# Varying a minibinder against a Mor transcription activator domain-containing protein

The surface in question is a patch of leucine, phenylalanine and arginine side chains, set on helices beside an N-terminal loop. It belongs to a Mor transcription activator domain-containing protein from Pseudomonadota, and the design meant to cover it is a 65-residue minibinder.

Target sequence: MALADTRLLERLIGREALETLIQTCGGLSIPIPKHTPLSGPLCDLPLPAQEALVRFYGGTELYVPKCDGARREAIHARIRAEYDAGARVQDLARRYGYTERHIYNILGRLPEPDLNGTLF

Starting binder: SAAEDEEFLKEVAANAYRELRAKGMSKSEIRRNARAHIRRAARFGGWSESIVRAAFRVLERLLAQ

All structures here are computer models, and the effects on binding are predicted from them, not measured. Each trial alters the parent, the best design so far, and its substitutions carry forward only if it improves on that parent. The first parent, the starting binder, has no reliably modelled position on the target.

## Trial 1: Arg40 to Tyr

With Arg40 to Tyr, in its second helix, the binder is predicted to bind worse. Neither version settles convincingly on the target, so contacts cannot explain the difference.

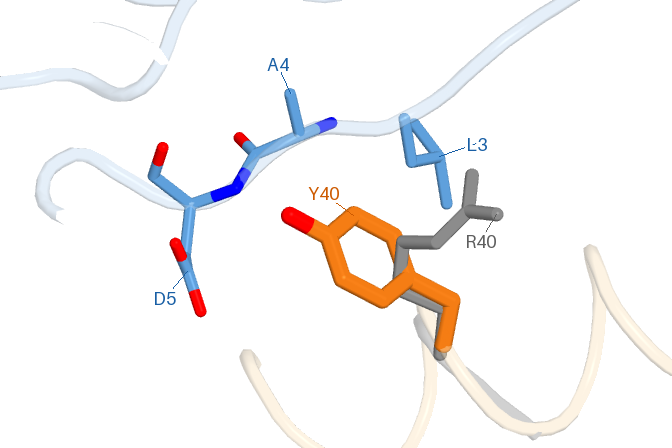
Arg40 to Tyr near target Leu3, Ala4 and Asp5, with the old binder laid onto the new pose, the old side chain gray, the new one orange and target residues blue. Dashes in these pictures mark polar contacts in a single prediction; the discussion ignores those that don't recur across predictions.

## Trial 2: Phe8 to Gln and Trp47 to Tyr

Pairing Phe8 to Gln in the binder's first helix with Trp47 to Tyr in a loop makes the modelled interaction weaker. Both remove hydrophobic surface, but with placement still uncertain, neither can be singled out.

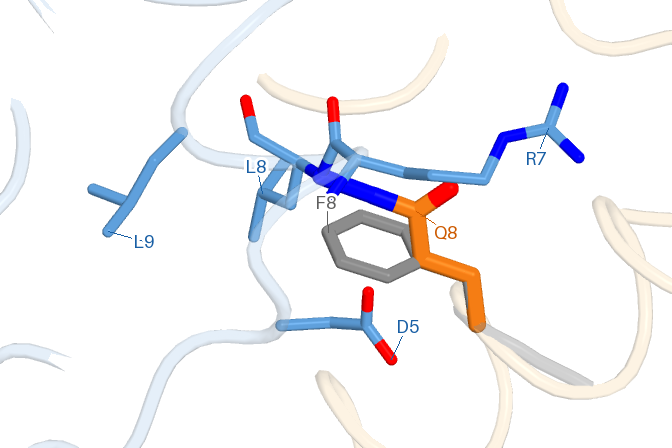
Phe8 to Gln near target Asp5, Arg7, Leu8 and Leu9, with the old binder laid onto the new pose.

## Trial 3: Ala41 to Val

Ala41 to Val, in the second helix, is predicted to boost binding greatly. The binder now takes a well-defined position, with Val41 against target Leu8 and Phe56. Valine's extra methyl groups probably fill a hydrophobic space that alanine leaves open. This variant becomes the parent.

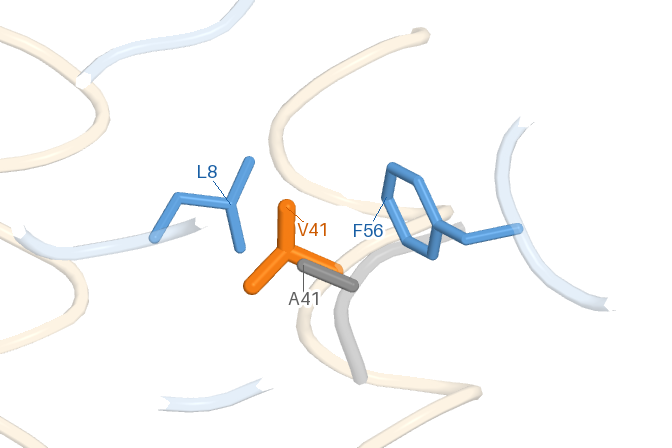
Ala41 to Val, with target Leu8 and Phe56.

## Trial 4: His37 to Phe

The modelled interaction gets much weaker with His37 to Phe. The parent's histidine, on the second helix, rests against target Leu3, whereas the variant cannot be placed reliably. The site may need histidine's smaller ring or its polar nitrogens.

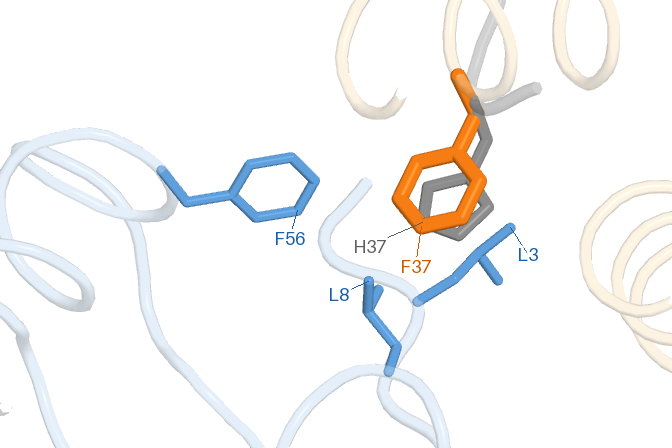
His37 to Phe, with target Leu3, Leu8 and Phe56.

## Trial 5: Phe44 to Leu

Phe44 to Leu, further along the second helix, is predicted to diminish binding. Phenylalanine lies against target Leu12, Arg55 and Phe56, and leucine keeps Leu12 and Phe56 but misses Arg55. A broad aromatic ring seems to span this patch better.

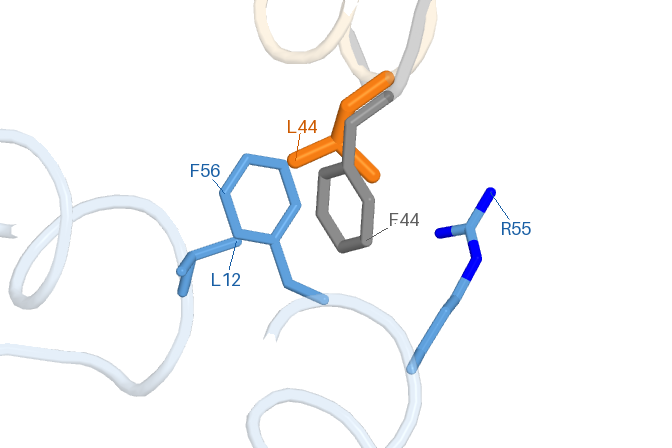
Phe44 to Leu, with target Leu12, Arg55 and Phe56.

## Trial 6: Val41 to Tyr

After Val41 to Tyr, the design is predicted to bind far worse. Valine's fit against target Leu8 and Phe56 gives way to an uncertain placement. If alanine is too small for this space, tyrosine is probably too large.

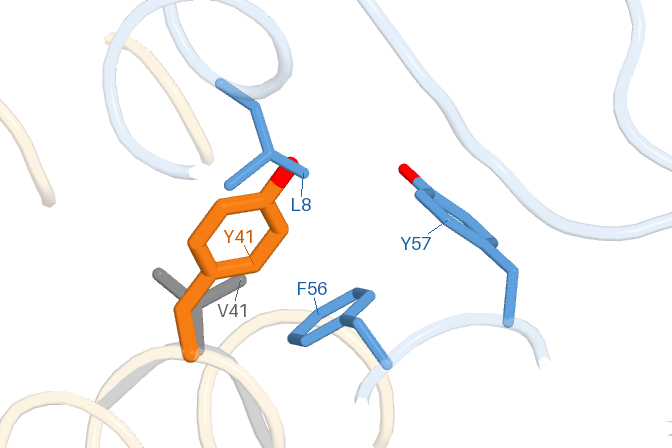
Val41 to Tyr overlaid on the parent's pose, with target Leu8, Phe56 and Tyr57.

## Trial 7: Phe8 to Met and Trp47 to Glu

Together, Phe8 to Met and Trp47 to Glu sharply weaken the modelled interaction. In the parent, Phe8 touches target Arg7, Leu8 and Arg11, and Trp47 also leans on that Arg11. The variant has no dependable pose. Aromatic rings suit arginine's long stem and flat tip, so either loss could matter.

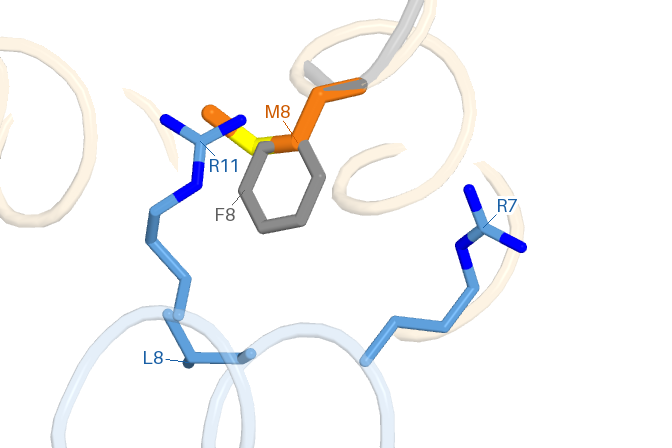
Phe8 to Met overlaid on the parent's pose, with target Arg7, Leu8 and Arg11.

## Trial 8: Glu11 to His and Arg40 to Pro

A binder carrying Glu11 to His and Arg40 to Pro is predicted to bind much worse. On the first helix, His11 still touches target Arg7 and gains a hydrogen bond to target Asp5, but loses glutamate's salt bridge. Binder Glu7 pairs with Arg7 instead.

Pro40 stays against target Phe56 without arginine's hydrogen bond to its backbone. Proline also tends to disrupt helices, a plausible cause that this pairing cannot isolate.

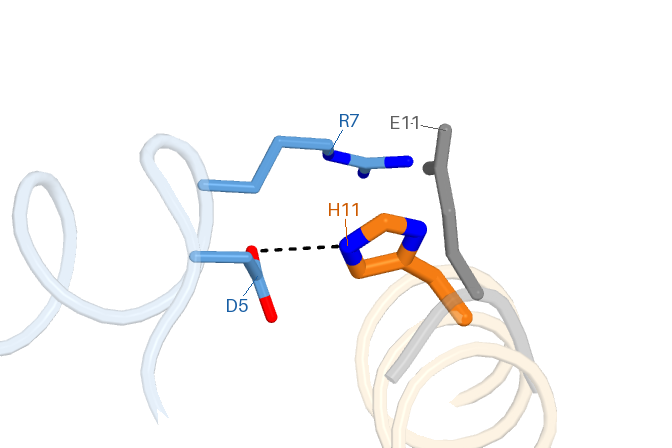
Glu11 to His, with target Asp5 and Arg7.

## Trial 9: Glu11 to Ala

On its own, Glu11 to Ala is predicted to diminish binding. Alanine still touches target Arg7 but cannot form glutamate's salt bridge, which suggests that a negative charge is useful beside this arginine.

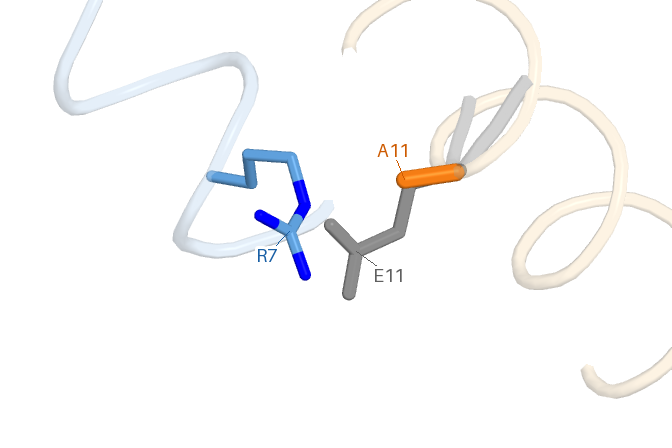
Glu11 to Ala, with target Arg7.

## Trial 10: Lys23 to Arg and Arg40 to Lys

With Lys23 to Arg and Arg40 to Lys, the modelled interaction gets stronger. Where Lys23 on the first helix only grazes target Met1, the longer arginine forms a hydrogen bond to its backbone. Lys40 preserves the packing and backbone hydrogen bond with target Phe56, and binder His37 now reaches Phe56 too. Either new contact could contribute, so the credit cannot be divided. Both substitutions enter the parent.

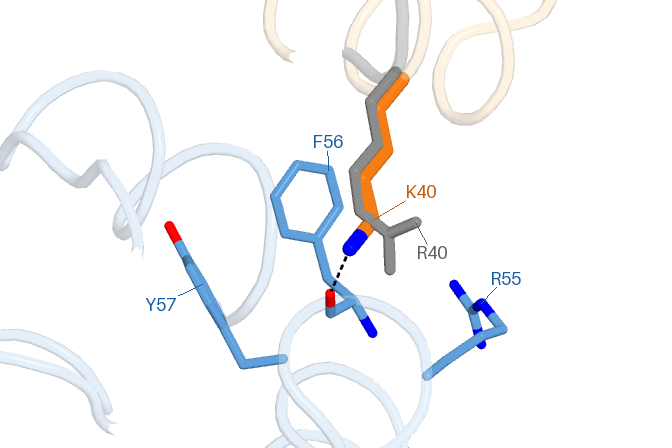
Arg40 to Lys, with target Arg55, Phe56 and Tyr57.

## Trial 11: Phe44 to Gly

Phe44 to Gly is predicted to diminish binding severely. The ring covering target Leu12, Arg55 and Phe56 disappears, and the binder's position becomes uncertain. Unlike leucine, glycine has no side chain to offer, and it may also loosen the helix.

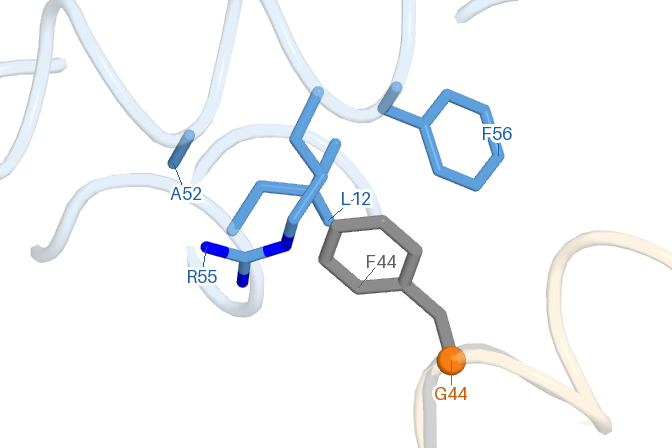
Phe44 to Gly overlaid on the parent's pose, with target Leu12, Ala52, Arg55 and Phe56.

## Trial 12: His37 to Glu

Changing His37 to Glu leaves the modelled interaction far weaker. Histidine contacts target Leu3 and Phe56, while the variant finds no clear docking position. A negative charge is probably costly among such hydrophobic neighbours, though the phenylalanine trial suggests that hydrophobicity alone is not enough.

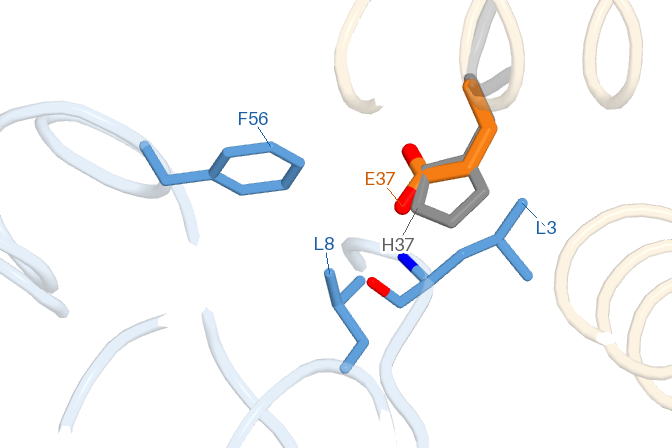
His37 to Glu overlaid on the parent's pose, with target Leu3, Leu8 and Phe56.

## Trial 13: Phe8 to Gln and Lys40 to Tyr

The variant with Phe8 to Gln and Lys40 to Tyr is predicted to bind far worse. It gives up the ring against target Arg7, Leu8 and Arg11, along with the lysine bonded to the backbone of target Phe56, and no trustworthy pose remains. Every trial replacing Phe8 so far fares poorly, but each includes another substitution.

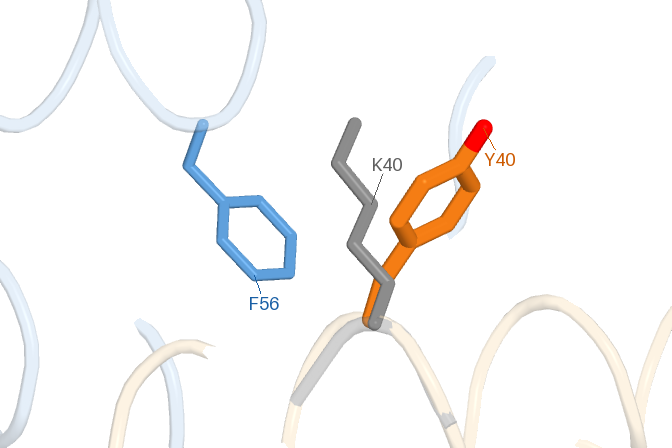
Lys40 to Tyr overlaid on the parent's pose, with target Phe56.

## Trial 14: Ala16 to Pro

Ala16 to Pro makes the modelled interaction much weaker. Alanine merely brushes target Leu3, yet the variant loses its defined placement. The likely cause is structural: proline lacks the backbone hydrogen that a helix relies on, and may kink the binder's first helix.

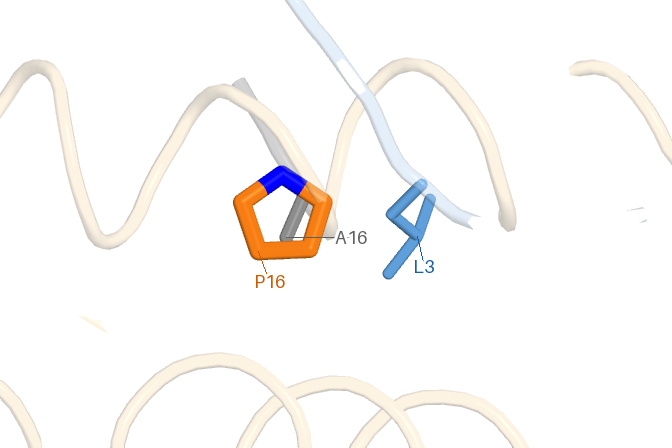
Ala16 to Pro overlaid on the parent's pose, with target Leu3.

## Trial 15: Gly45 to Phe

Gly45 to Phe, late in the second helix, is predicted to boost binding. Glycine makes no consistent contact, whereas phenylalanine lies against target Arg11 and Leu12. The ring appears to extend the hydrophobic interface, and replacing glycine may also steady the helix. The parent takes on this substitution.

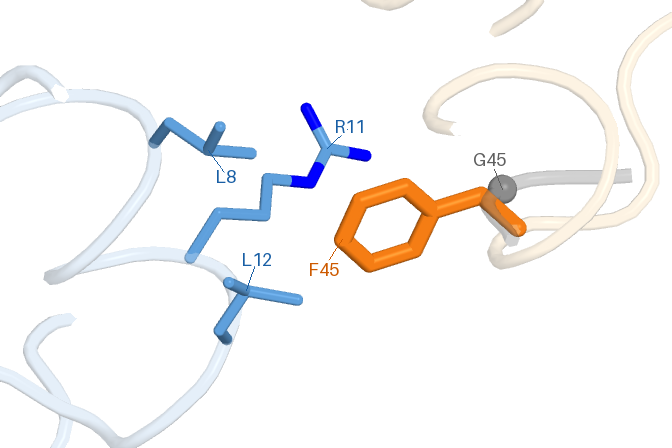
Gly45 to Phe, with target Leu8, Arg11 and Leu12.

## Trial 16: Phe44 to Tyr

With Phe44 to Tyr, the design is predicted to bind about as well as the parent. Tyrosine covers target Leu12, Arg55 and Phe56 just as phenylalanine does, supporting the idea that the ring is what counts. The parent keeps Phe44.

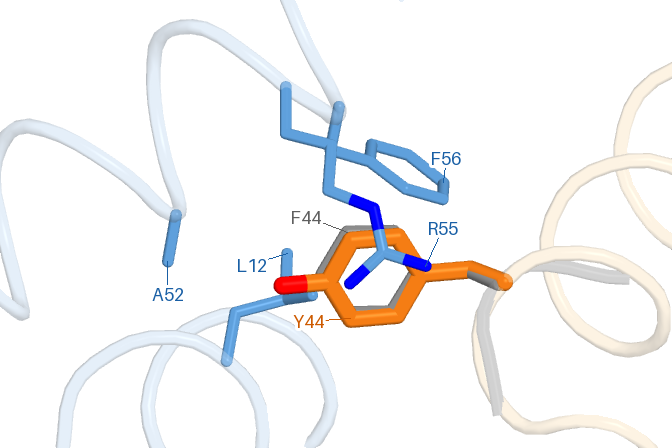
Phe44 to Tyr, with target Leu12, Ala52, Arg55 and Phe56.

## Trial 17: Lys40 to Ala

Lys40 to Ala leaves the modelled interaction essentially unchanged. Alanine still touches target Phe56 but loses the hydrogen bond to its backbone, so that bond seems dispensable in this parent. Lys40 stays.

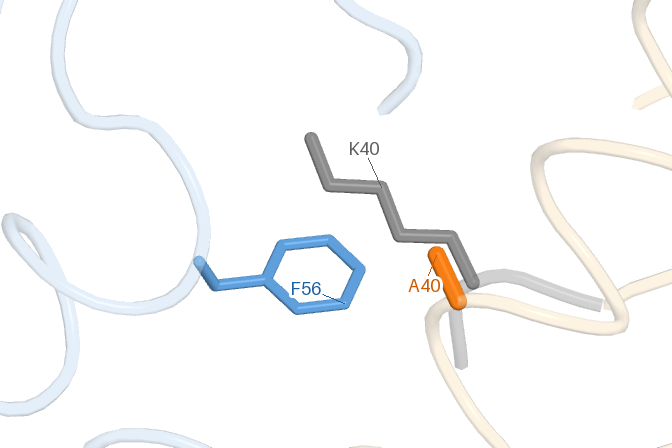
Lys40 to Ala, with target Phe56.

## Trial 18: Asp5 to Ala

Asp5 to Ala, in the binder's first helix, has little effect on predicted binding. The salt bridge to target Arg11 goes, as does the one between binder Glu11 and target Arg7. Exposed ion pairs often add little because water competes for them, but the contacts do not explain why the Glu11 bridge seems to matter in trial 9 and not here. The parent keeps Asp5.

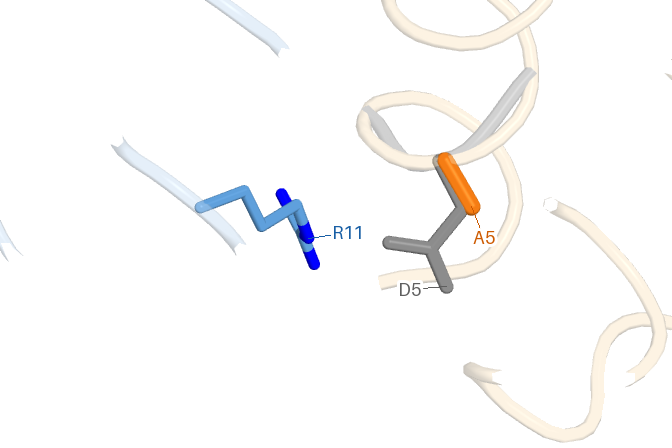
Binder Asp5 to Ala, with target Arg11.

## The final design

The best design overall comes from trial 15 and carries Lys23 to Arg, Arg40 to Lys, Ala41 to Val and Gly45 to Phe. It is predicted to bind far better than the starting binder, through a confidently modelled interface.

Final binder: SAAEDEEFLKEVAANAYRELRARGMSKSEIRRNARAHIRKVARFFGWSESIVRAAFRVLERLLAQ

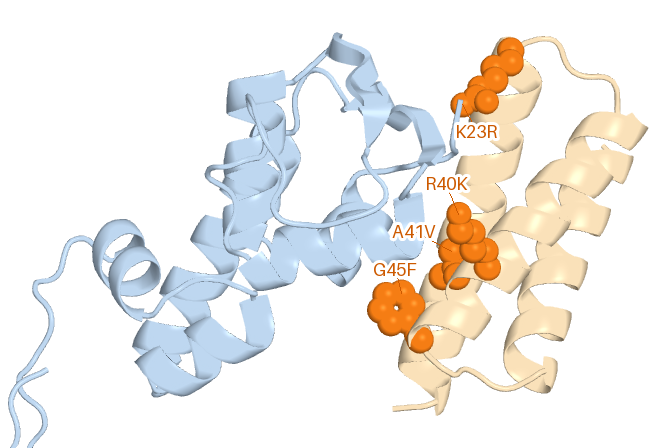
The final complex, with the target pale blue, the binder pale orange and side chains that differ from the start as orange spheres.

## What this target wants from a binder

The predictions favor a closely fitted second helix over target Leu8, Leu12 and Phe56. Binder position 41 does best with valine, between alanine and tyrosine in size. Position 44 prefers an aromatic ring, either phenylalanine or tyrosine, and phenylalanine at 45 extends the coverage to target Arg11. At 37, histidine is strongly favored over phenylalanine or glutamate, while 40 accepts lysine or alanine.

Around that core, the models place binder Phe8 and Trp47 against the target's arginines, though neither is tested alone. They prefer glutamate to alanine at binder position 11, even if individual salt bridges can be spared. Binder Asn15, Glu19, Leu20 and Arg23 meet the target's N-terminal loop, with their separate contributions unknown.

The predictions argue against a bulky residue at 41, removal of the ring at 44, and proline within the interface helices.